Client: The target is a bacterial BrnT family toxin: MATWDEAKRRRNIKDHGLDFAGCEAIWDNFTITREDIRHAYGEKRLVTFGILEGDAVVMVHTERRAGPHIISLRKAEKHEARYYFKVAKDYFK

The starting antibody Fv, numbered sequentially along each chain, is: VH: QVQLVQSGAEVKKPGASVKVSCKASGYLSLYAIMNWVRQATGQGLEWMGWMVFGFPTTGYAQKFQGRVTMTRNTSISTAYMELSSLRSEDTAVYYCARDIELDDDPYSYAMEVWGQGTTVTVSS VL: QSVLTQPPSVSAAPGQKVTISCSGSSSNIGSRYVYWYQQLPGTAPKLLIYSNNKRPSGIPDRFSGSKSGTSATLGITGLQTGDEADYYCGTNDSSLKGHTVFGGGTKLTVL

Structure prediction before any mutation:
Amino acid sequence: MATWDEAKRRRNIKDHGLDFAGCEAIWDNFTITREDIRHAYGEKRLVTFGILEGDAVVMVHTERRAGPHIISLRKAEKHEARYYFKVAKDYFK
Amino acid sequence: QVQLVQSGAEVKKPGASVKVSCKASGYLSLYAIMNWVRQATGQGLEWMGWMVFGFPTTGYAQKFQGRVTMTRNTSISTAYMELSSLRSEDTAVYYCARDIELDDDPYSYAMEVWGQGTTVTVSS
Amino acid sequence: QSVLTQPPSVSAAPGQKVTISCSGSSSNIGSRYVYWYQQLPGTAPKLLIYSNNKRPSGIPDRFSGSKSGTSATLGITGLQTGDEADYYCGTNDSSLKGHTVFGGGTKLTVL
């Protein structure tokens, strides 16, 4: 079950137009997950590229016992969409 | 090689909408990235947005956010751009263009194949 | 109000060389690939240069591209009257979510 900080959820809607509620649907399709090593975090941060309602998105999250803890969710930029679909085309046939 | 053939000229009144089509006459990958670019008479190129052909994945220029919708019908290899709430300053030639398809660098892109353009005139 | 700045016009005699400049910023030319388009009168744009300095198939090597810092240059040697056109630089801007930005265009006259 996904969890999040409610203030970050509201900020994400304002900044990106995407709601964390329902974001677990990203796992319904092919995803690409990388560890975010740019900074020393207290928790391991992950970046997941995937699809929500057919739209390519980028999710930053951490792993917790209850499931993913969501930090941000935004639409993919053009280079990120190209990357995702180039890798994913073998899985979509 | 693919060719992009666009729908014919349109004359519209302010407040109306226009939908321009862009049909591929050769193979168009579901993963192809399609762009729409416009050019007013005597003016430069203005990028409107991009779309992945086989998916509802888009990125719109901020100026057009809320007025532009890019869609497609993959069964007839056709992309569409719809612009609503037309104004006289939307009078322009509208082009569709497919990005160059590169394997090794997601940042390496440019518009390789262009449609012939569709003139849209918005007049009262 | 184009994001990238190009001279509005350039001219040179047939057989000569011309360069067309394109000035941007660290968020676009300074960090992203540059591409160039030729637009002959009454026609759609045509890709001349991509990835700073690469030519698509069918573009002769008298067309060249380069960039340094936040500026890019299109070079055309052996000018022909058929090269009279508008030339646009383009790139992508990281501060605009990677969106495409263009220069204002440069009209080349071959005299």

Consultant: All structures and outcomes here are computed rather than measured, so real binding may differ.

Client: Consider VH S108T as the first step. Does it raise, lower or preserve binding?

Consultant: It is predicted to preserve it. Serine and threonine both hydrogen-bond to target R82 through their backbone, which may be why the swap matters little. VH Y109 adds a hydrogen bond to the backbone of target H79, but the starting design remains the incumbent, the one each step builds on.

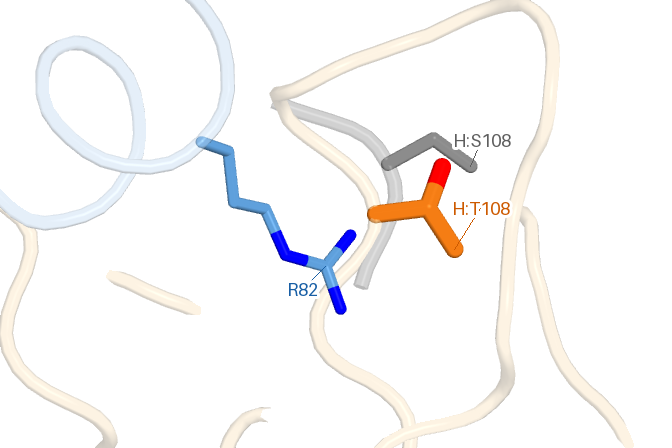
VH S108T beside target R82, with the old side chain gray, the new one orange and the target blue. These views use one predicted model apiece and draw its polar contacts as dashes; the description keeps to bonds found in a majority of the models.

Client: Does the variant with VH P56Y and T57H bind more tightly than the incumbent?

Consultant: No, predicted binding is weaker. In the incumbent, these CDR-H2 residues meet target G54: VH P56 rests against it, while VH T57 hydrogen-bonds to its backbone and touches target A56 and F85. The variant has no reliable pose. Two aromatic rings may crowd this spot, but their effects can't be separated.

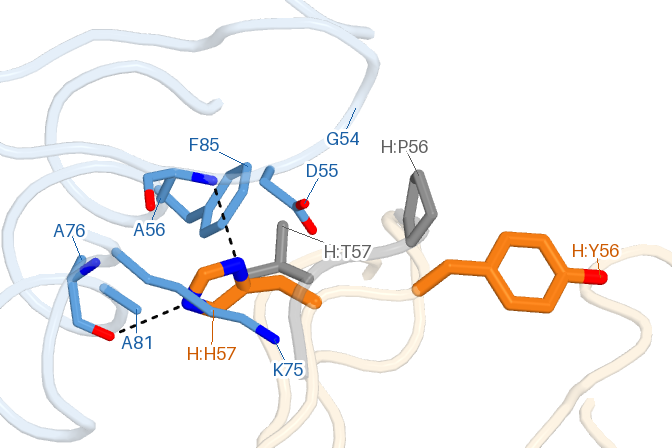
VH P56Y and T57H with target G54, D55, A56 and F85.

Client: How would you rate VH P106N?

Consultant: Very harmful, by the prediction. VH P106, in CDR-H3, lies against target H79, and with asparagine the binder can't be placed with confidence. Proline offers a nonpolar ring and restrains the backbone, so the loop may lose both a contact and its shape.

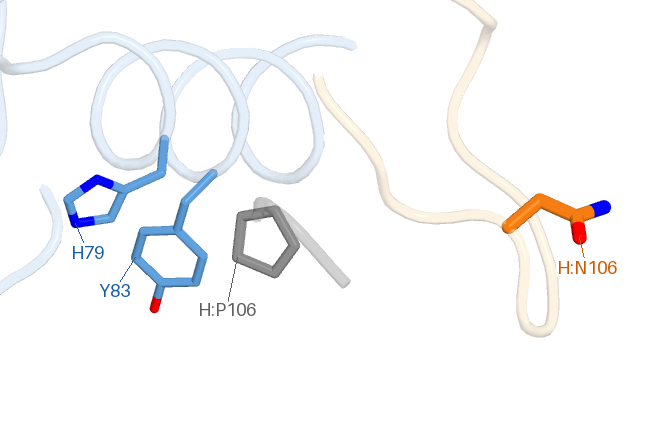
VH P106N, laid onto the incumbent's pose, with target H79 and Y83.

Client: Pick the word for binding with VH F55L and T58K: stronger or weaker?

Consultant: Weaker, as modelled. In CDR-H2, VH F55 sits against target F85 and F92, and the backbone of VH T58 hydrogen-bonds to target K75. The variant's pose is uncertain. Leucine may cover the aromatic patch less well, or the new lysine may repel target K75.

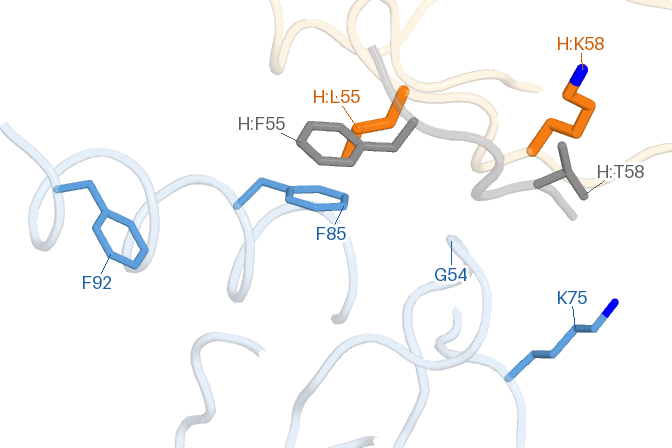
VH F55L and T58K with target G54, K75, F85 and F92.

Client: Take VH P56R. Does binding rise, fall or hold?

Consultant: It is predicted to rise, and this variant becomes the incumbent. Arginine keeps the contact with target G54 and adds a backbone-to-backbone hydrogen bond to it, although VH I100 loses its backbone bond to target R82. The gain may owe more to the main chain than to charge, since proline restricts it and lacks an amide hydrogen.

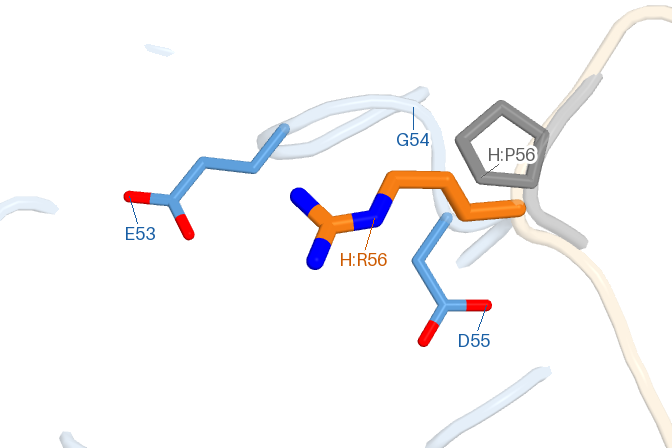
VH P56R with target E53, G54 and D55.

Client: Do VH T57L and P106W together tighten binding?

Consultant: No, it is expected to be far weaker. VH T57 hydrogen-bonds to the backbone of target G54 and A56, which leucine's side chain cannot do. VH P106 fits against target H79 and Y83, where tryptophan may be too bulky. No dependable pose emerges, and either substitution could be responsible.

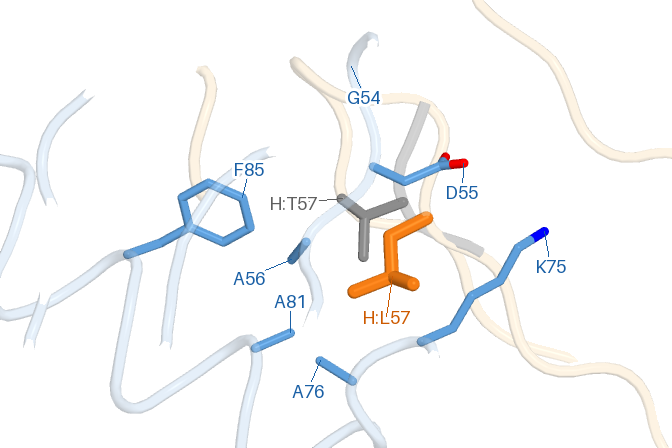
VH T57L with target G54, D55, A56 and F85.

Client: Rate VH T57I on its own.

Consultant: Most likely very harmful to predicted binding. Isoleucine branches like threonine but is larger and has no hydroxyl. Without a trustworthy pose I can only infer that the backbone at target G54 and A56 favors a small hydrogen-bonding partner.

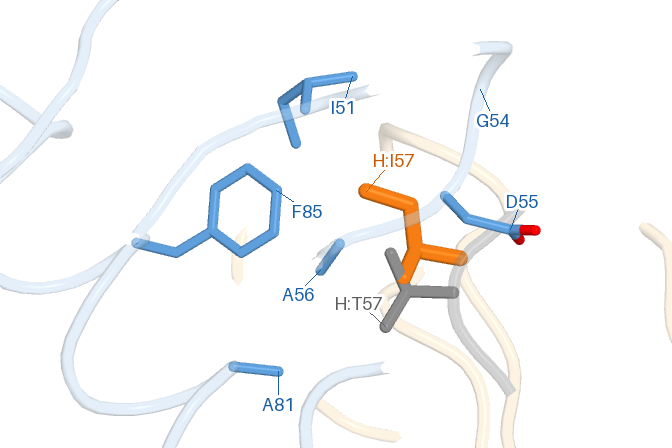
VH T57I with target I51, G54, A56 and F85.

Client: Stronger or weaker with VH P106Q?

Consultant: Weaker, in the prediction. Where proline sits snugly on target H79 and Y83, glutamine only grazes them and R82. Neighboring VH Y107 also loses its hydrogen bond to target H79. A flexible polar chain seems a poor replacement for the compact ring against this helix.

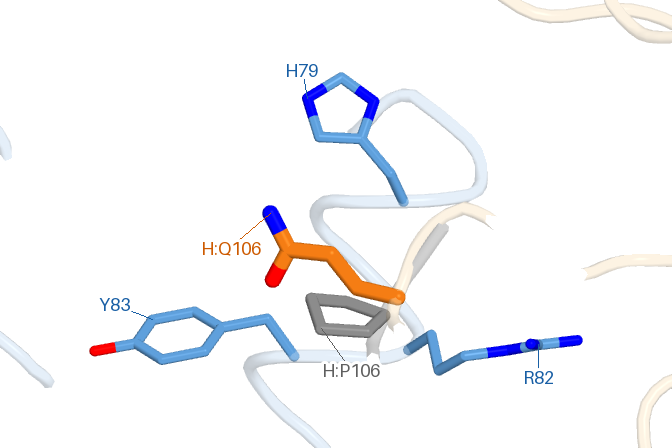
VH P106Q with target H79, R82 and Y83.

Client: Consider VH I33F with M34I. What happens to binding?

Consultant: Predicted binding rises sharply, and both substitutions join the incumbent. In CDR-H1, VH I33 contacts target K78 and R82; phenylalanine keeps those and reaches A81 and F85 too. VH I100 regains its backbone bond to target R82, which VH P106 now also touches. VH residue 34 makes no lasting target contact in either form. The ring's broader coverage of the helix is the likely explanation, though neither substitution is tried alone.

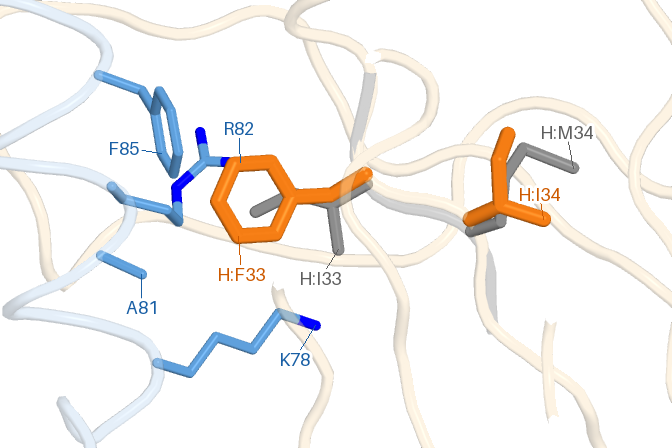
VH I33F and M34I with target K78, A81, R82 and F85.

Client: Does the variant with VH N35Y and D104Q bind more tightly than this incumbent?

Consultant: No, computed binding is much weaker. Tyrosine keeps the hydrogen bond that VH N35 makes to target K78 and adds packing there. However, VH T57 loses its bonds to target G54, and VH T58 its bond to target K75, suggesting that the extra bulk displaces CDR-H2. In CDR-H3, glutamine removes a charge close to the like-charged target D90, but reduces a salt bridge with target K86 to a faint contact. Both substitutions may contribute.

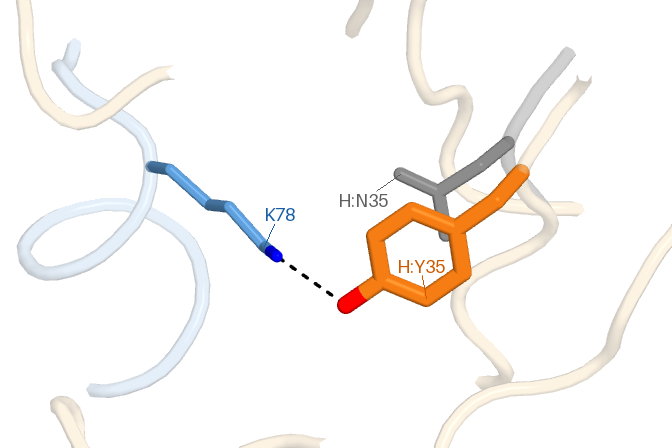
VH N35Y with target K78.

Client: What is your rating of VH R56P?

Consultant: Neutral, by the prediction, so the incumbent keeps arginine. Proline still touches target G54 but gives up hydrogen bonds to the backbone of target E53 and G54, and VH E101 loses its bond to target R82. In exchange, VH Y31 reaches target A88 and VL R32 forms a salt bridge with target E77. Arginine's earlier advantage apparently depends on the surrounding sequence.

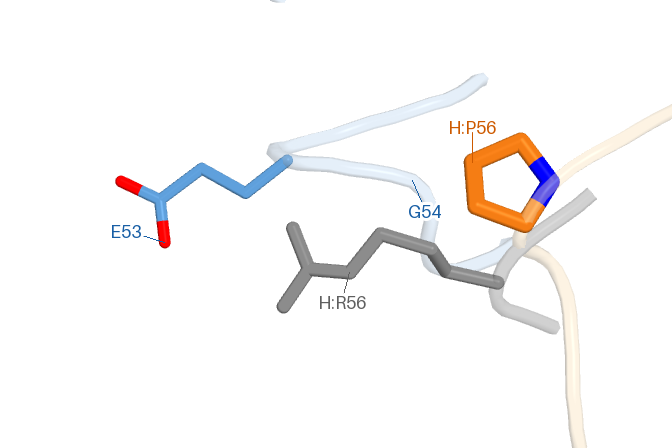
VH R56P with target E53 and G54.

Client: Which word fits VH W50E and E101D with VL K97N: stronger or weaker?

Consultant: Weaker, by a wide predicted margin. VH W50 lies against target K78 and A81, whereas glutamate only brushes R82. VH D101 trades a backbone bond to target R82 for a salt bridge with K89. In CDR-L3, VL N97 gives up the contact with target E77 and scarcely reaches K78.

The pose shifts: VH F33 and N35 lose their hold on target K78, and new contacts with target A88 and D55 don't make up the difference. Losing the tryptophan's broad surface is a plausible cause, but it isn't isolated.

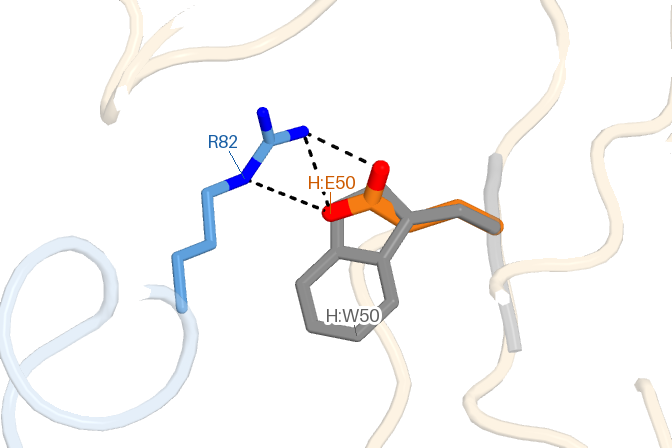
VH W50E with target R82, the old binder laid onto the new pose.

Client: Consider VH Y109F. Is binding raised, lowered or preserved?

Consultant: Preserved, as modelled, and the incumbent stands. This CDR-H3 ring still lies on target K78 and R82, losing only its contact with H79. The hydroxyl appears dispensable.

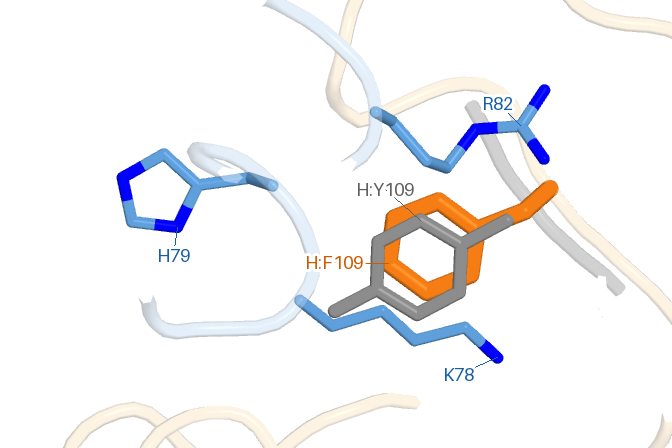
VH Y109F with target K78, H79 and R82.

Client: Is binding tighter with VH T57L, D104W and Y107S?

Consultant: No, it is predicted to be far weaker. Leucine touches target I51, G54, D55 and F85 but makes none of threonine's hydrogen bonds. Tryptophan forfeits the salt bridge with target K86, and serine hardly reaches target H79, against which VH Y107 both packs and hydrogen-bonds. VH R56 and P106 also lose packing. The blame can't be divided, though the result fits the other bulky replacements at VH 57.

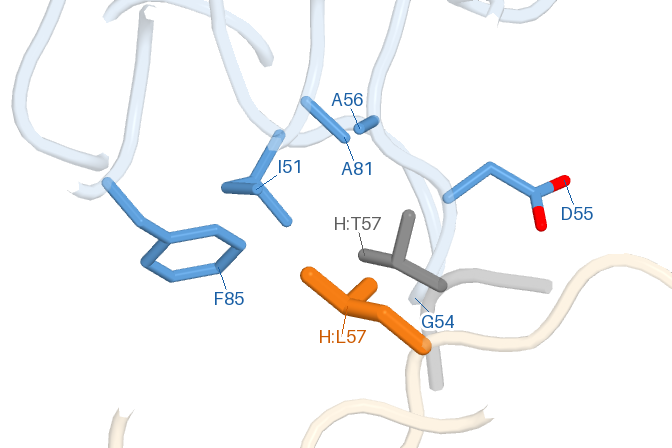
VH T57L with target I51, G54, D55 and F85.

Client: Rate VH I100E combined with P106I.

Consultant: Harmful, on the computed evidence. The backbone of VH I100 bonds to target R82, while glutamate there finds no stable contact. Isoleucine at VH 106 keeps target Y83 and gains a backbone bond to R82, but loses proline's packing against H79 and R82. VH E101 and L102 also lose contacts with target R82, and VH F33 with target F85. The pair seems to loosen the fit of CDR-H3 around that arginine.

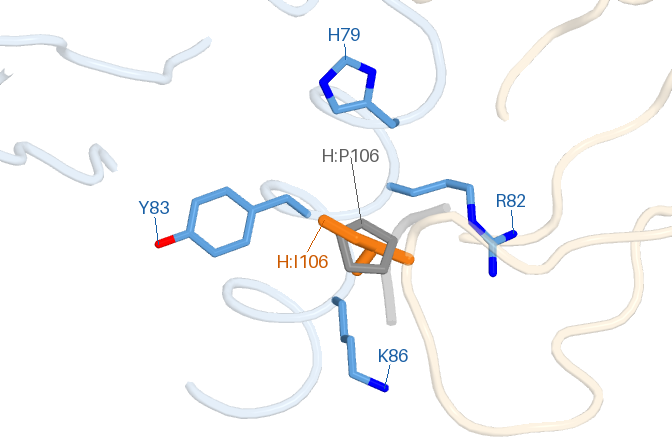
VH P106I with target H79, R82, Y83 and K86.

Client: Stronger or weaker for VH T57S, D104E and S108R?

Consultant: Stronger, in the prediction, and all three enter the incumbent. Serine keeps the bond to the backbone of target A56 and gains one to D55, giving up threonine's packing and its bonds to target G54. VH E104 only skims target K86, without the salt bridge but also without the close like charge of target D90. VH R108 keeps the backbone bond to target R82, while VH Y109 slips off target H79. These mixed changes don't clearly explain the gain, and no single substitution can be credited.

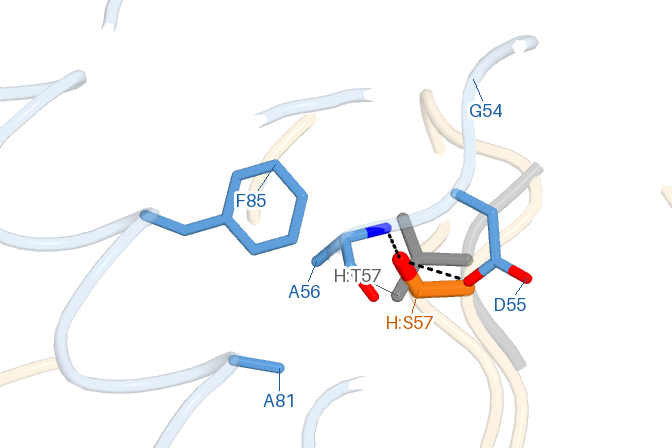
VH T57S with target G54, D55, A56 and F85.

Client: Which design comes out best overall?

Consultant: The one carrying VH I33F, M34I, P56R, T57S, D104E and S108R. It is predicted to bind far better than the start, with a confidently modelled interface. Its sequence is: VH: QVQLVQSGAEVKKPGASVKVSCKASGYLSLYAFINWVRQATGQGLEWMGWMVFGFRSTGYAQKFQGRVTMTRNTSISTAYMELSSLRSEDTAVYYCARDIELDEDPYRYAMEVWGQGTTVTVSS VL: QSVLTQPPSVSAAPGQKVTISCSGSSSNIGSRYVYWYQQLPGTAPKLLIYSNNKRPSGIPDRFSGSKSGTSATLGITGLQTGDEADYYCGTNDSSLKGHTVFGGGTKLTVL

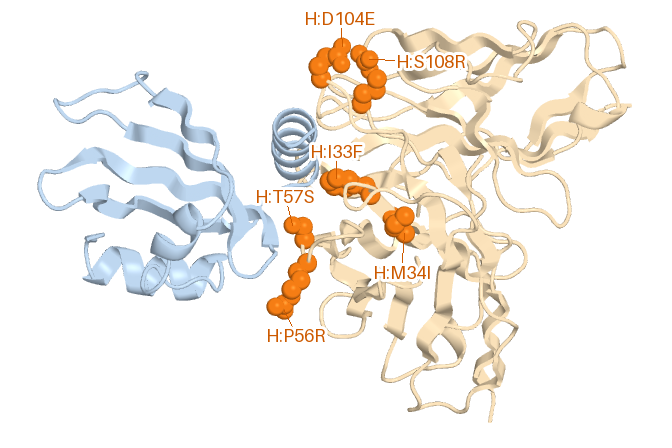
The whole final complex, with the target pale blue, the binder pale orange and side chains that differ from the start as orange spheres.

Client: What does this target want from a binder?

Consultant: The predictions favor aromatic and nonpolar cover along the target helix from K78 to K89, supplied by VH Y31, F33, W50, V52, F55, L102 and Y109. Phenylalanine serves equally at VH 109, and the large gain comes with VH F33 and I34 together. Target K78 also takes polar partners in VH N35 and D99.

Target R82 pairs with VH D99 and the backbone at VH 100, 101 and 108, so the shape of CDR-H3 probably matters, though VH 108 accepts several side chains. Beside target H79, the favored designs keep VH P106 and Y107. At the target's G54 to A56 stretch, they have a small hydroxyl residue, serine or threonine, at VH 57, while arginine's benefit at VH 56 depends on context.

The predictions argue against larger residues at VH 57 and against replacing VH P106, since every such variant fares worse. Bulk at VH 35 and an acid in place of VH W50 also look risky, though that evidence comes only from combined substitutions.